# Side-chain preferences of a nanobody against a cupin domain

## The covered surface

The nanobody described here covers a patch of strands and loops on a cupin type-2 domain-containing protein. Aromatic and aliphatic side chains on this patch offer surfaces for packing, while charged residues and exposed backbone groups offer polar partners.

Target sequence: MFNIKIETPSLWRGLATAGIVLTAASAASAGDCPADKFKPDVREKVDFKAVGVTDTTLGSIDLEKEPANIKGRELRFRKLVIQPDGIVPWHSHGDRPALIYVAEGEIIEYASNCVVPIVHKAGEIRPEKSGTSHWWKNLGDKTVVLFVGDVRRDPDDHHM

Starting nanobody: QLQLVESGGGLVQAGGSMRLSCAASGTFSIIRMGWHRQAPGKQRELVAKIFGGSPYYDDSVKGRFTISRDNTKNTVYLQMNSLKVEDTAVYYCAAFTDFNDPDYYWGQGTQVTVSS

A model of the two together, with the target as the first chain:
Amino acid sequence: MFNIKIETPSLWRGLATAGIVLTAASAASAGDCPADKFKPDVREKVDFKAVGVTDTTLGSIDLEKEPANIKGRELRFRKLVIQPDGIVPWHSHGDRPALIYVAEGEIIEYASNCVVPIVHKAGEIRPEKSGTSHWWKNLGDKTVVLFVGDVRRDPDDHHM
Amino acid sequence: QLQLVESGGGLVQAGGSMRLSCAASGTFSIIRMGWHRQAPGKQRELVAKIFGGSPYYDDSVKGRFTISRDNTKNTVYLQMNSLKVEDTAVYYCAAFTDFNDPDYYWGQGTQVTVSS
């Protein structure tokens, strides 16, 4: 299931498979669930604590006080640092949209609506919108750095 | 469920070589496989792991040990060369899967004893 590259995968689709996988035009691989692996509610909420994660708010804008005039909302920008084997626990994006930029490392997402885990690499942006619940783990040997922009209701809203 | 079975351990003289194997069977897909070891009186420590085709090695074994994986057999190997007495330990296979649980699966372990 997981696409861990092995000596035989070069013929998974024939000899040119590696070249096709490397095209930057596959920005559709912005960490989305493959179409044939989408399945609602395939993973349920699990309770465990954050491990090896720091989450720092770098700045925010009160959108109600701006010409955009979005009541009760702020635009927040955060930095998450996730150590090897670090865990970002289960969380949901109800009415808090987010854009996650992977600045360093690779991280794996276990989403509620995907049969397979999803790998996110440095340089990718992962949009998160309503209907997404998930947890993440750094399975690599290097620190992962994420920058997150989100629009939240108030300081007591859920993080990540 | 997932089962991990290690093999290949035993007694070897310092400077010698040994190859460990770990076969995985079960209903889960394997995301990462690795080897840990536990020497008498010590905590279990990571030796090597392979994730996304990229191997990682602890500094104490780098250059001497090689991890590899055969996905067609769902098996991970640890080739151990230039063995030292300090490599004496129980070696455990570990796997992380597509199951919705942040914990690793562990094998029963295989003893490696390096004699001087």
């Amino acid at each position: 299931m997981f696409n861990i590259k092995i000596e035989t995968p070069s013929l998974w689709r024939g000899l040119a498979t590696a070249g096709i996988v490397l095209t930057a035009a596959s920005a559709a691989s912005a960490g989305d669930c493959p179409a044939d692996k989408f399945k609602p509610d395939v993973r349920e909420k699990v309770d465990f604590k954050a491990v090896g994660v720091t989450d720092t708010t770098l700045g925010s804008i009160d959108l109600e006080k701006e010409p955009a005039n979005i009541k009760g909302r702020e635009l927040r920008f955060r930095k998450l640092v996730i150590q090897p084997d670090g865990i970002v626990p289960w969380h949901s994006h109800g009415d808090r949209p987010a854009l996650i930029y992977v600045a360093e490392g690779e991280i794996i997402e276990y989403a509620s609506n995907c049969v397979v885990p999803i790998v996110h690499k440095a340089g990718e942006i992962r949009p998160e919108k309503s209907g997404t619940s998930h947890w993440w783990k750094n399975l690599g040997d290097k620190t992962v750095v994420l920058f997150v922009g989100d629009v939240r209701r108030d300081p007591d809203d859920h993080h990540m | 469920q997932l089962q991990l079975v290690e093999s290949g351990g035993g007694l070897v003289q310092a400077g010698g070589s040994m190859r460990l194997s770990c076969a995985a069977s079960g209903t889960f897909s394997i995301i990462r496989m690795g080897w840990h070891r536990q020497a008498p009186g010590k905590q279990r420590e990571l030796v090597a792991k392979i994730f996304g085709g990229s191997p990682y090695y602890d500094d104490s074994v780098k250059g001497r040990f090689t991890i590899s994986r055969d996905n067609t057999k769902n098996t991970v190997y640890l080739q151990m060369n230039s063995l030292k007495v300090e490599d004496t330990a129980v070696y455990y296979c570990a796997a992380f899967t597509d199951f919705n649980d942040p914990d690793y699966y562990w094998g029963q372990g295989t003893q490696v004893t390096v004699s001087s």

Residues are numbered sequentially along each chain, without an antibody numbering scheme. All structures and changes in binding come from computation, not experiment.

In the starting model, the binder's first complementarity-determining region (CDR1) meets target Asp85, Pro117 and Leu139, and CDR2 lies along the target loop from Leu139 to Asp141. CDR3 covers the target's strand residues Tyr110, Trp135 and Lys137 and reaches the loop bearing Arg43, Glu44 and Phe48. Each variant makes one edit to the best design so far and is compared with it.

## CDR2 and the charged strand residues

The first variant, Gly52Arg, replaces a CDR2 glycine that has no consistent contact with the target. Predicted binding is improved, and the edit is carried forward. Arg52 forms a salt bridge with target Glu106 and rests against Val119, while the pose shifts and binder Phe51 gains contact with target Gly140. The new charge pair probably outweighs any repulsion from nearby target Lys121.

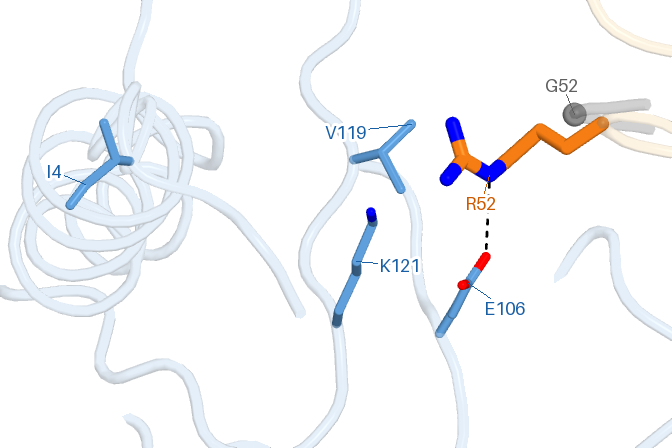
Gly52Arg is shown with the old residue in gray, the new side chain in orange, and target Ile4, Glu106, Val119 and Lys121 in blue. In every panel, a dashed line is a polar contact in that particular model; the text goes by what most predictions agree on, which may be fewer bonds.

## CDR3 and CDR1 around target Trp135 and Leu139

Asp101Asn removes the charge from a CDR3 residue that only grazes target Trp135. Predicted binding is unchanged, so the edit is not kept. Asparagine makes the same marginal contact, suggesting that the charge alone matters little here.

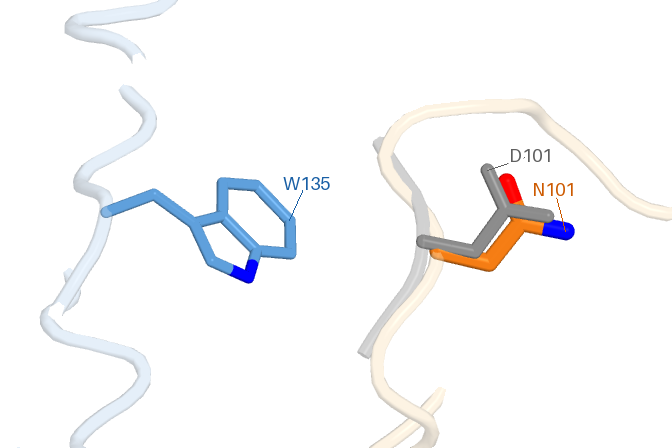
Asp101Asn appears beside target Trp135, with the old binder superimposed on the new pose.

Phe96His alters a CDR3 ring that lies against target Tyr110, Trp135, Lys137 and Leu139. The edit is predicted to be harmless but offers no gain, and Phe96 stays. Histidine retains only the contacts with Lys137 and Leu139. A smaller ring may suffice, although the contacts do not explain why the lost aromatic packing costs so little.

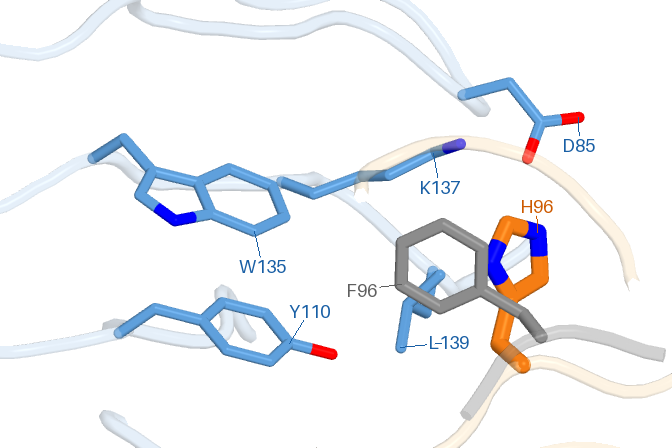
Phe96His is drawn among target Asp85, Tyr110, Trp135, Lys137 and Leu139.

In CDR1, Ile31Tyr puts an aromatic ring in place of an aliphatic side chain touching target Leu139. The result is a large predicted loss, and Ile31 is retained. The variant cannot be placed reliably on the target, so its contacts are unknown. Tyrosine may be too bulky for the available space.

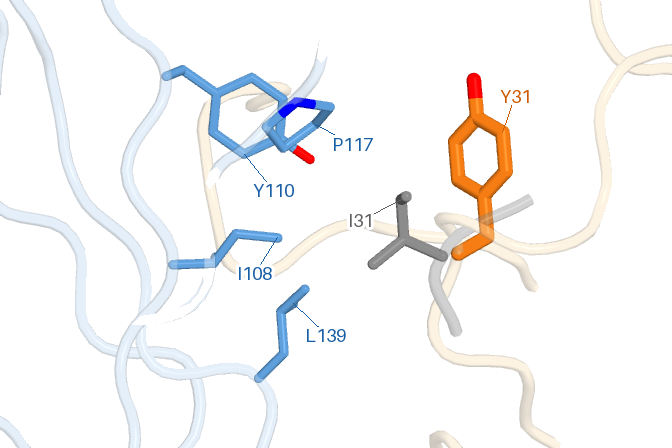
Ile31Tyr is overlaid on the earlier pose, near target Ile108, Tyr110, Pro117 and Leu139.

Pro102Thr changes a CDR3 proline that sits against target Phe48, Ile87 and Trp135 and makes a backbone hydrogen bond to Lys137. This variant scores far below the best design so far and is set aside. No dependable model of its complex emerges. Proline plausibly both fits this nonpolar cluster and restrains the loop, a combination that threonine cannot supply.

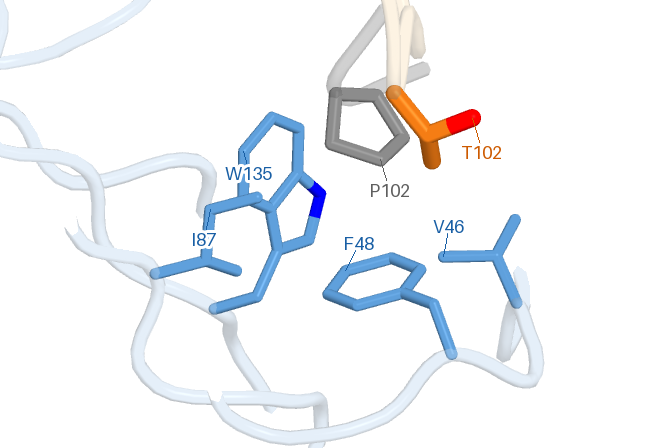
Pro102Thr is superimposed on the earlier pose, with target Val46, Phe48, Ile87 and Trp135.

Asp101Ser shortens the neighboring binder residue, whose aspartate just brushes target Trp135. The variant is predicted to bind better and becomes the best design so far. Serine is equally peripheral to Trp135, so direct contacts do not account for the gain. Since neutral asparagine made no difference, serine's smaller size or its effect on loop shape is a likelier cause than charge removal alone.

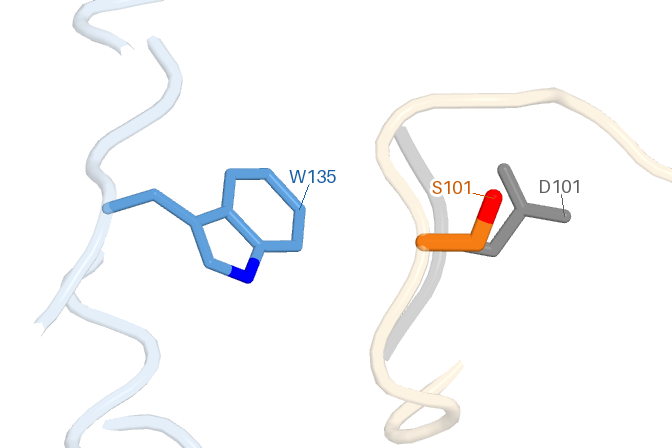
Asp101Ser is shown next to target Trp135.

## CDR3 between the target's Arg43 loop and strands

Asn100Arg replaces a binder residue that leans on target Arg43 and hydrogen bonds to both Trp135 and the backbone of Glu44. Predicted binding is sharply reduced, and the edit is dropped. The resulting pose is too uncertain to interpret. A long, positive side chain probably cannot reproduce asparagine's hydrogen bonds, and it may also be repelled by Arg43.

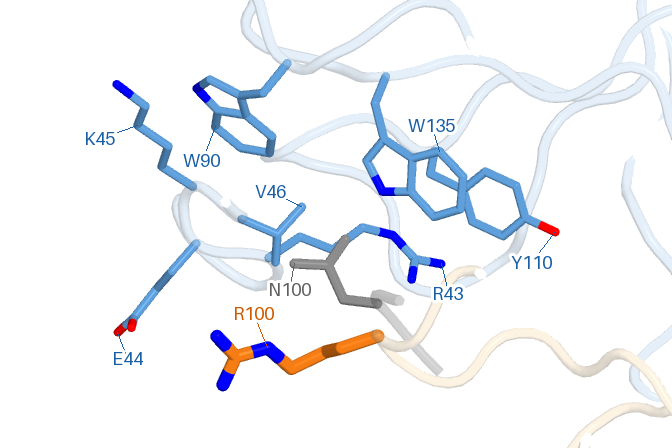
Asn100Arg is drawn with target residues including Arg43, Glu44, Trp90, Tyr110 and Trp135.

Pro102Val places a nonpolar, branched side chain where the binder's proline meets target Phe48, Ile87, Trp135 and Lys137. It is predicted to be very harmful, so proline remains. As with threonine, no trustworthy pose is obtained. Hydrophobic character alone seems insufficient, which points to the shape of the proline ring or its constraint on the backbone.

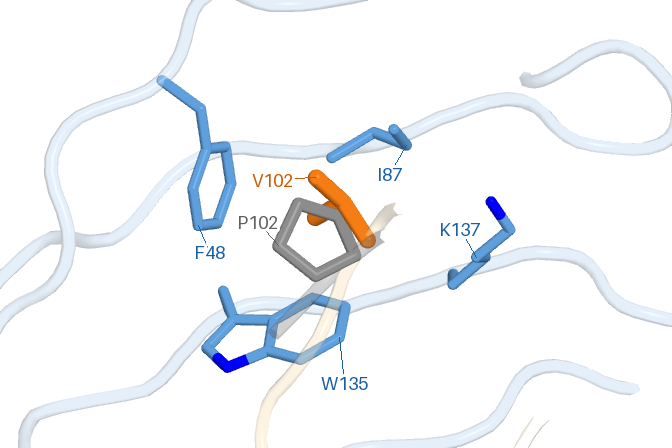
Pro102Val is laid over the earlier pose, beside target Phe48, Ile87, Trp135 and Lys137.

Thr97Val exchanges a hydroxyl for a methyl group in a binder residue whose backbone hydrogen bonds to target Tyr110. The variant is predicted to bind far worse and is not kept. That hydrogen bond persists, leaving the loss unexplained by target contacts. The hydroxyl may help to organize CDR3 from within the nanobody.

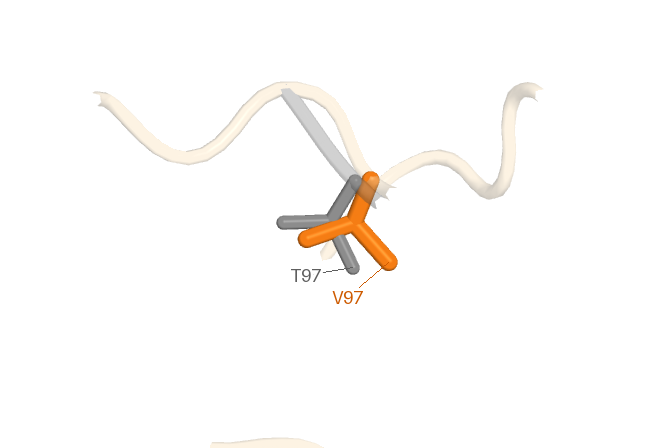
Thr97Val is shown alone, with no target residue close enough to draw.

Asn100Ser puts a shorter polar residue at the binder position that engages target Arg43, Glu44 and Trp135. A large predicted loss follows, and Asn100 stays. The complex again has no reliable arrangement. With both a longer and a shorter replacement disfavored, the site appears to need asparagine's particular reach and hydrogen-bonding pattern.

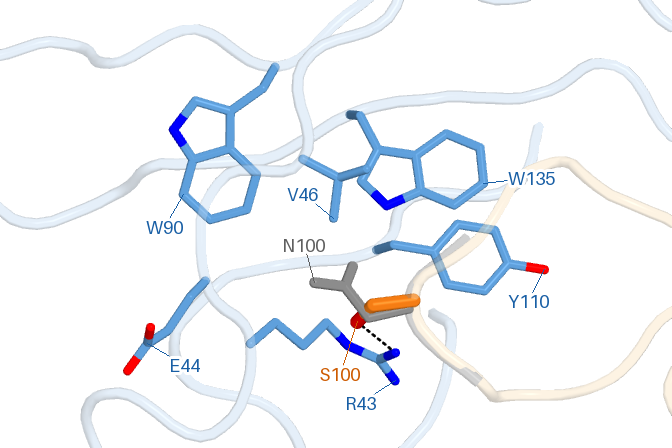
Asn100Ser appears among target Arg43, Glu44, Val46, Trp90, Tyr110 and Trp135.

## CDR1 and CDR2 along the target's Leu139 loop

Arg32His edits a CDR1 residue that forms a salt bridge with target Asp85, contacts Leu139 and hydrogen bonds to its backbone. The variant scores about level with the best design so far, which keeps Arg32. Histidine preserves only the packing against Leu139. Elsewhere, binder Lys49 gains a hydrogen bond to the Leu139 backbone and binder Tyr104 settles against Asp85, while binder Pro102 loses its bond to target Lys137. The added contacts may compensate for those lost.

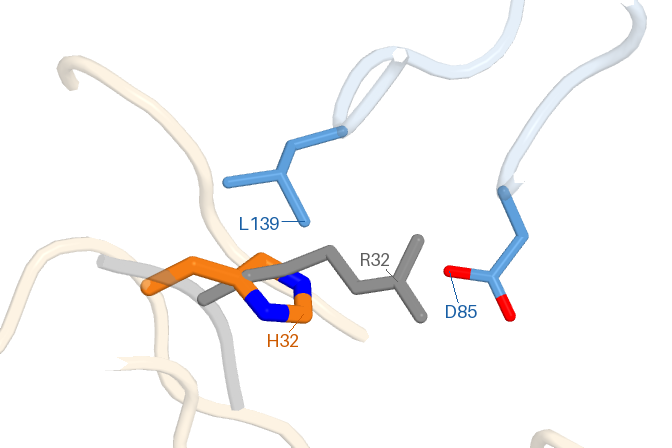
Arg32His is shown with target Asp85 and Leu139.

In CDR2, Tyr56Lys substitutes a positive side chain for a ring resting on target Asp141. Predicted binding is reduced, and tyrosine is retained. Lysine still touches Asp141 but forms no salt bridge, so it probably gives up a broad, rigid packing surface for little electrostatic return.

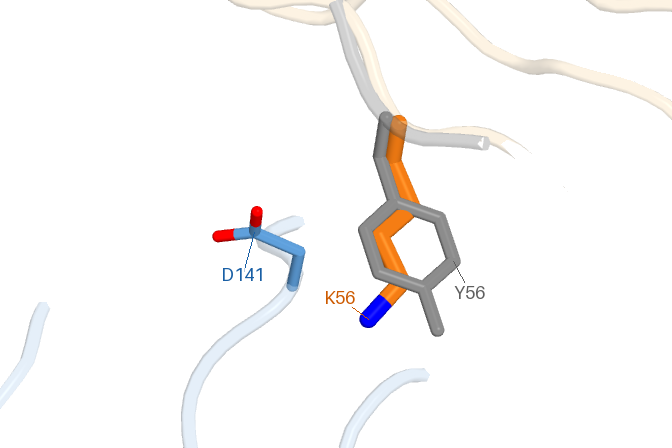
Tyr56Lys is drawn beside target Asp141.

Phe51Lys replaces the CDR2 ring that covers target Leu139 and Gly140. This edit is predicted to be harmful and is discarded. Lysine only skims Gly140, and the pose shifts. Binder Ile31, Lys49 and Arg52 lose their packing against target Leu139, Asp141 and Val119, respectively, although binder Tyr104 gains packing against target Asp85. The phenyl ring thus seems to help seat the surrounding interface.

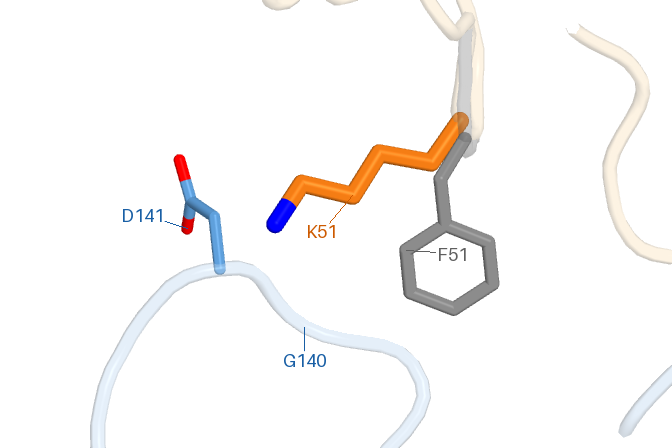
Phe51Lys appears with target Gly140 and Asp141, the old binder being overlaid on the new pose.

## CDR3 and CDR1 beside target Pro117

Asp98Tyr enlarges a CDR3 residue that touches target Pro117 and hydrogen bonds through its own backbone to target Arg43. The variant scores far below the best design so far, so Asp98 remains. Tyrosine keeps both contacts and adds packing against target Val116 and a hydrogen bond to the Ala28 backbone. Binder Lys49 gains a salt bridge with target Asp85, but binder Phe96 parts from target Trp135. That separation was tolerated in Phe96His, so the contacts offer no clear explanation. The loop may depend on aspartate's size or charge.

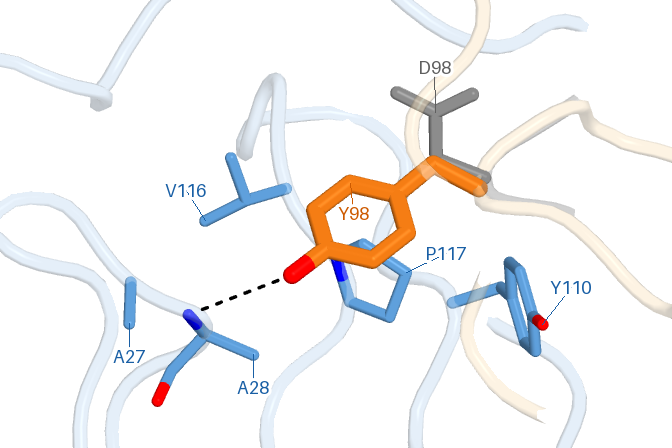
Asp98Tyr is shown among target Ala27, Ala28, Tyr110, Val116 and Pro117.

Ile31Lys introduces a charge where the binder's isoleucine meets target Leu139. The variant is predicted to bind worse and is set aside. In a shifted pose, lysine contacts target Pro117 instead, and binder Lys49 no longer rests on target Asp141. A charged group is probably a poor match for this nonpolar patch.

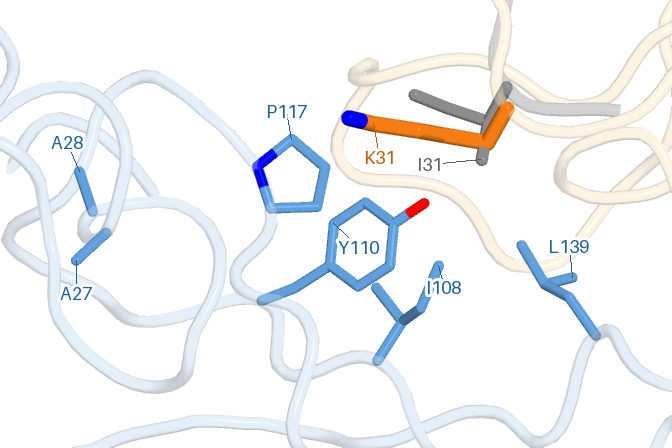
Ile31Lys is drawn with target residues including Ile108, Tyr110, Pro117 and Leu139.

Ile31Leu moves the branch point of the same side chain, which lies against target Leu139. The outcome is a predicted gain, and the edit is kept. Leucine reaches both Pro117 and Leu139 on the target. Binder Lys49 also gains a salt bridge with target Asp85, while binder Pro102 loses its backbone bond to target Lys137. Taken with the tyrosine and lysine variants, this suggests a site suited to a medium-sized aliphatic residue and sensitive to its shape.

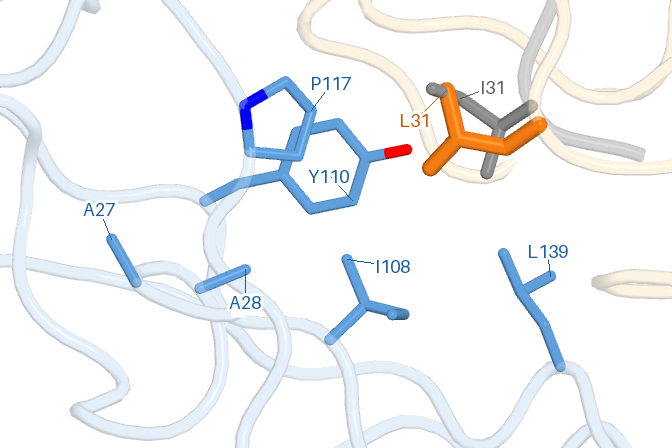
Ile31Leu is shown near target Ala27, Ala28, Ile108, Tyr110, Pro117 and Leu139.

## The interface as a whole

The best design overall carries Ile31Leu/Gly52Arg/Asp101Ser. It is predicted to bind far better than the starting nanobody, and its interface is modelled with moderate confidence.

Final nanobody: QLQLVESGGGLVQAGGSMRLSCAASGTFSILRMGWHRQAPGKQRELVAKIFRGSPYYDDSVKGRFTISRDNTKNTVYLQMNSLKVEDTAVYYCAAFTDFNSPDYYWGQGTQVTVSS

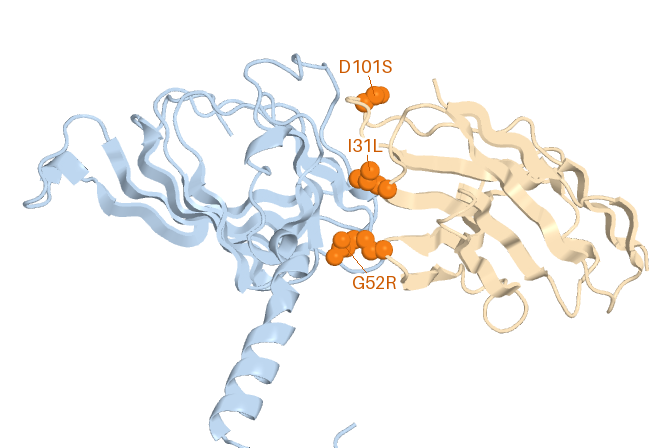
The final complex is shown with the target in pale blue, the binder in pale orange and the side chains that differ from the start as orange spheres.

The predictions favor a binder whose CDR3 keeps Asn100 for hydrogen bonds to target Glu44 and Trp135, and Pro102 against target Phe48 and Trp135. They also favor Thr97 and Asp98, whose backbones bond to target Tyr110 and Arg43 and whose side chains may support the loop. Every replacement tried at these four positions brings a large predicted loss. Serine is preferred at binder position 101, and histidine is tolerated at 96 or 32.

In the other loops, the predictions favor leucine at 31 spanning target Pro117 and Leu139, aromatic rings at 51 and 56 along the target's Leu139 to Asp141 loop, and arginine at 52 paired with target Glu106. They argue against lysine at binder positions 31, 51 and 56, and against the bulk of tyrosine at 31 or 98.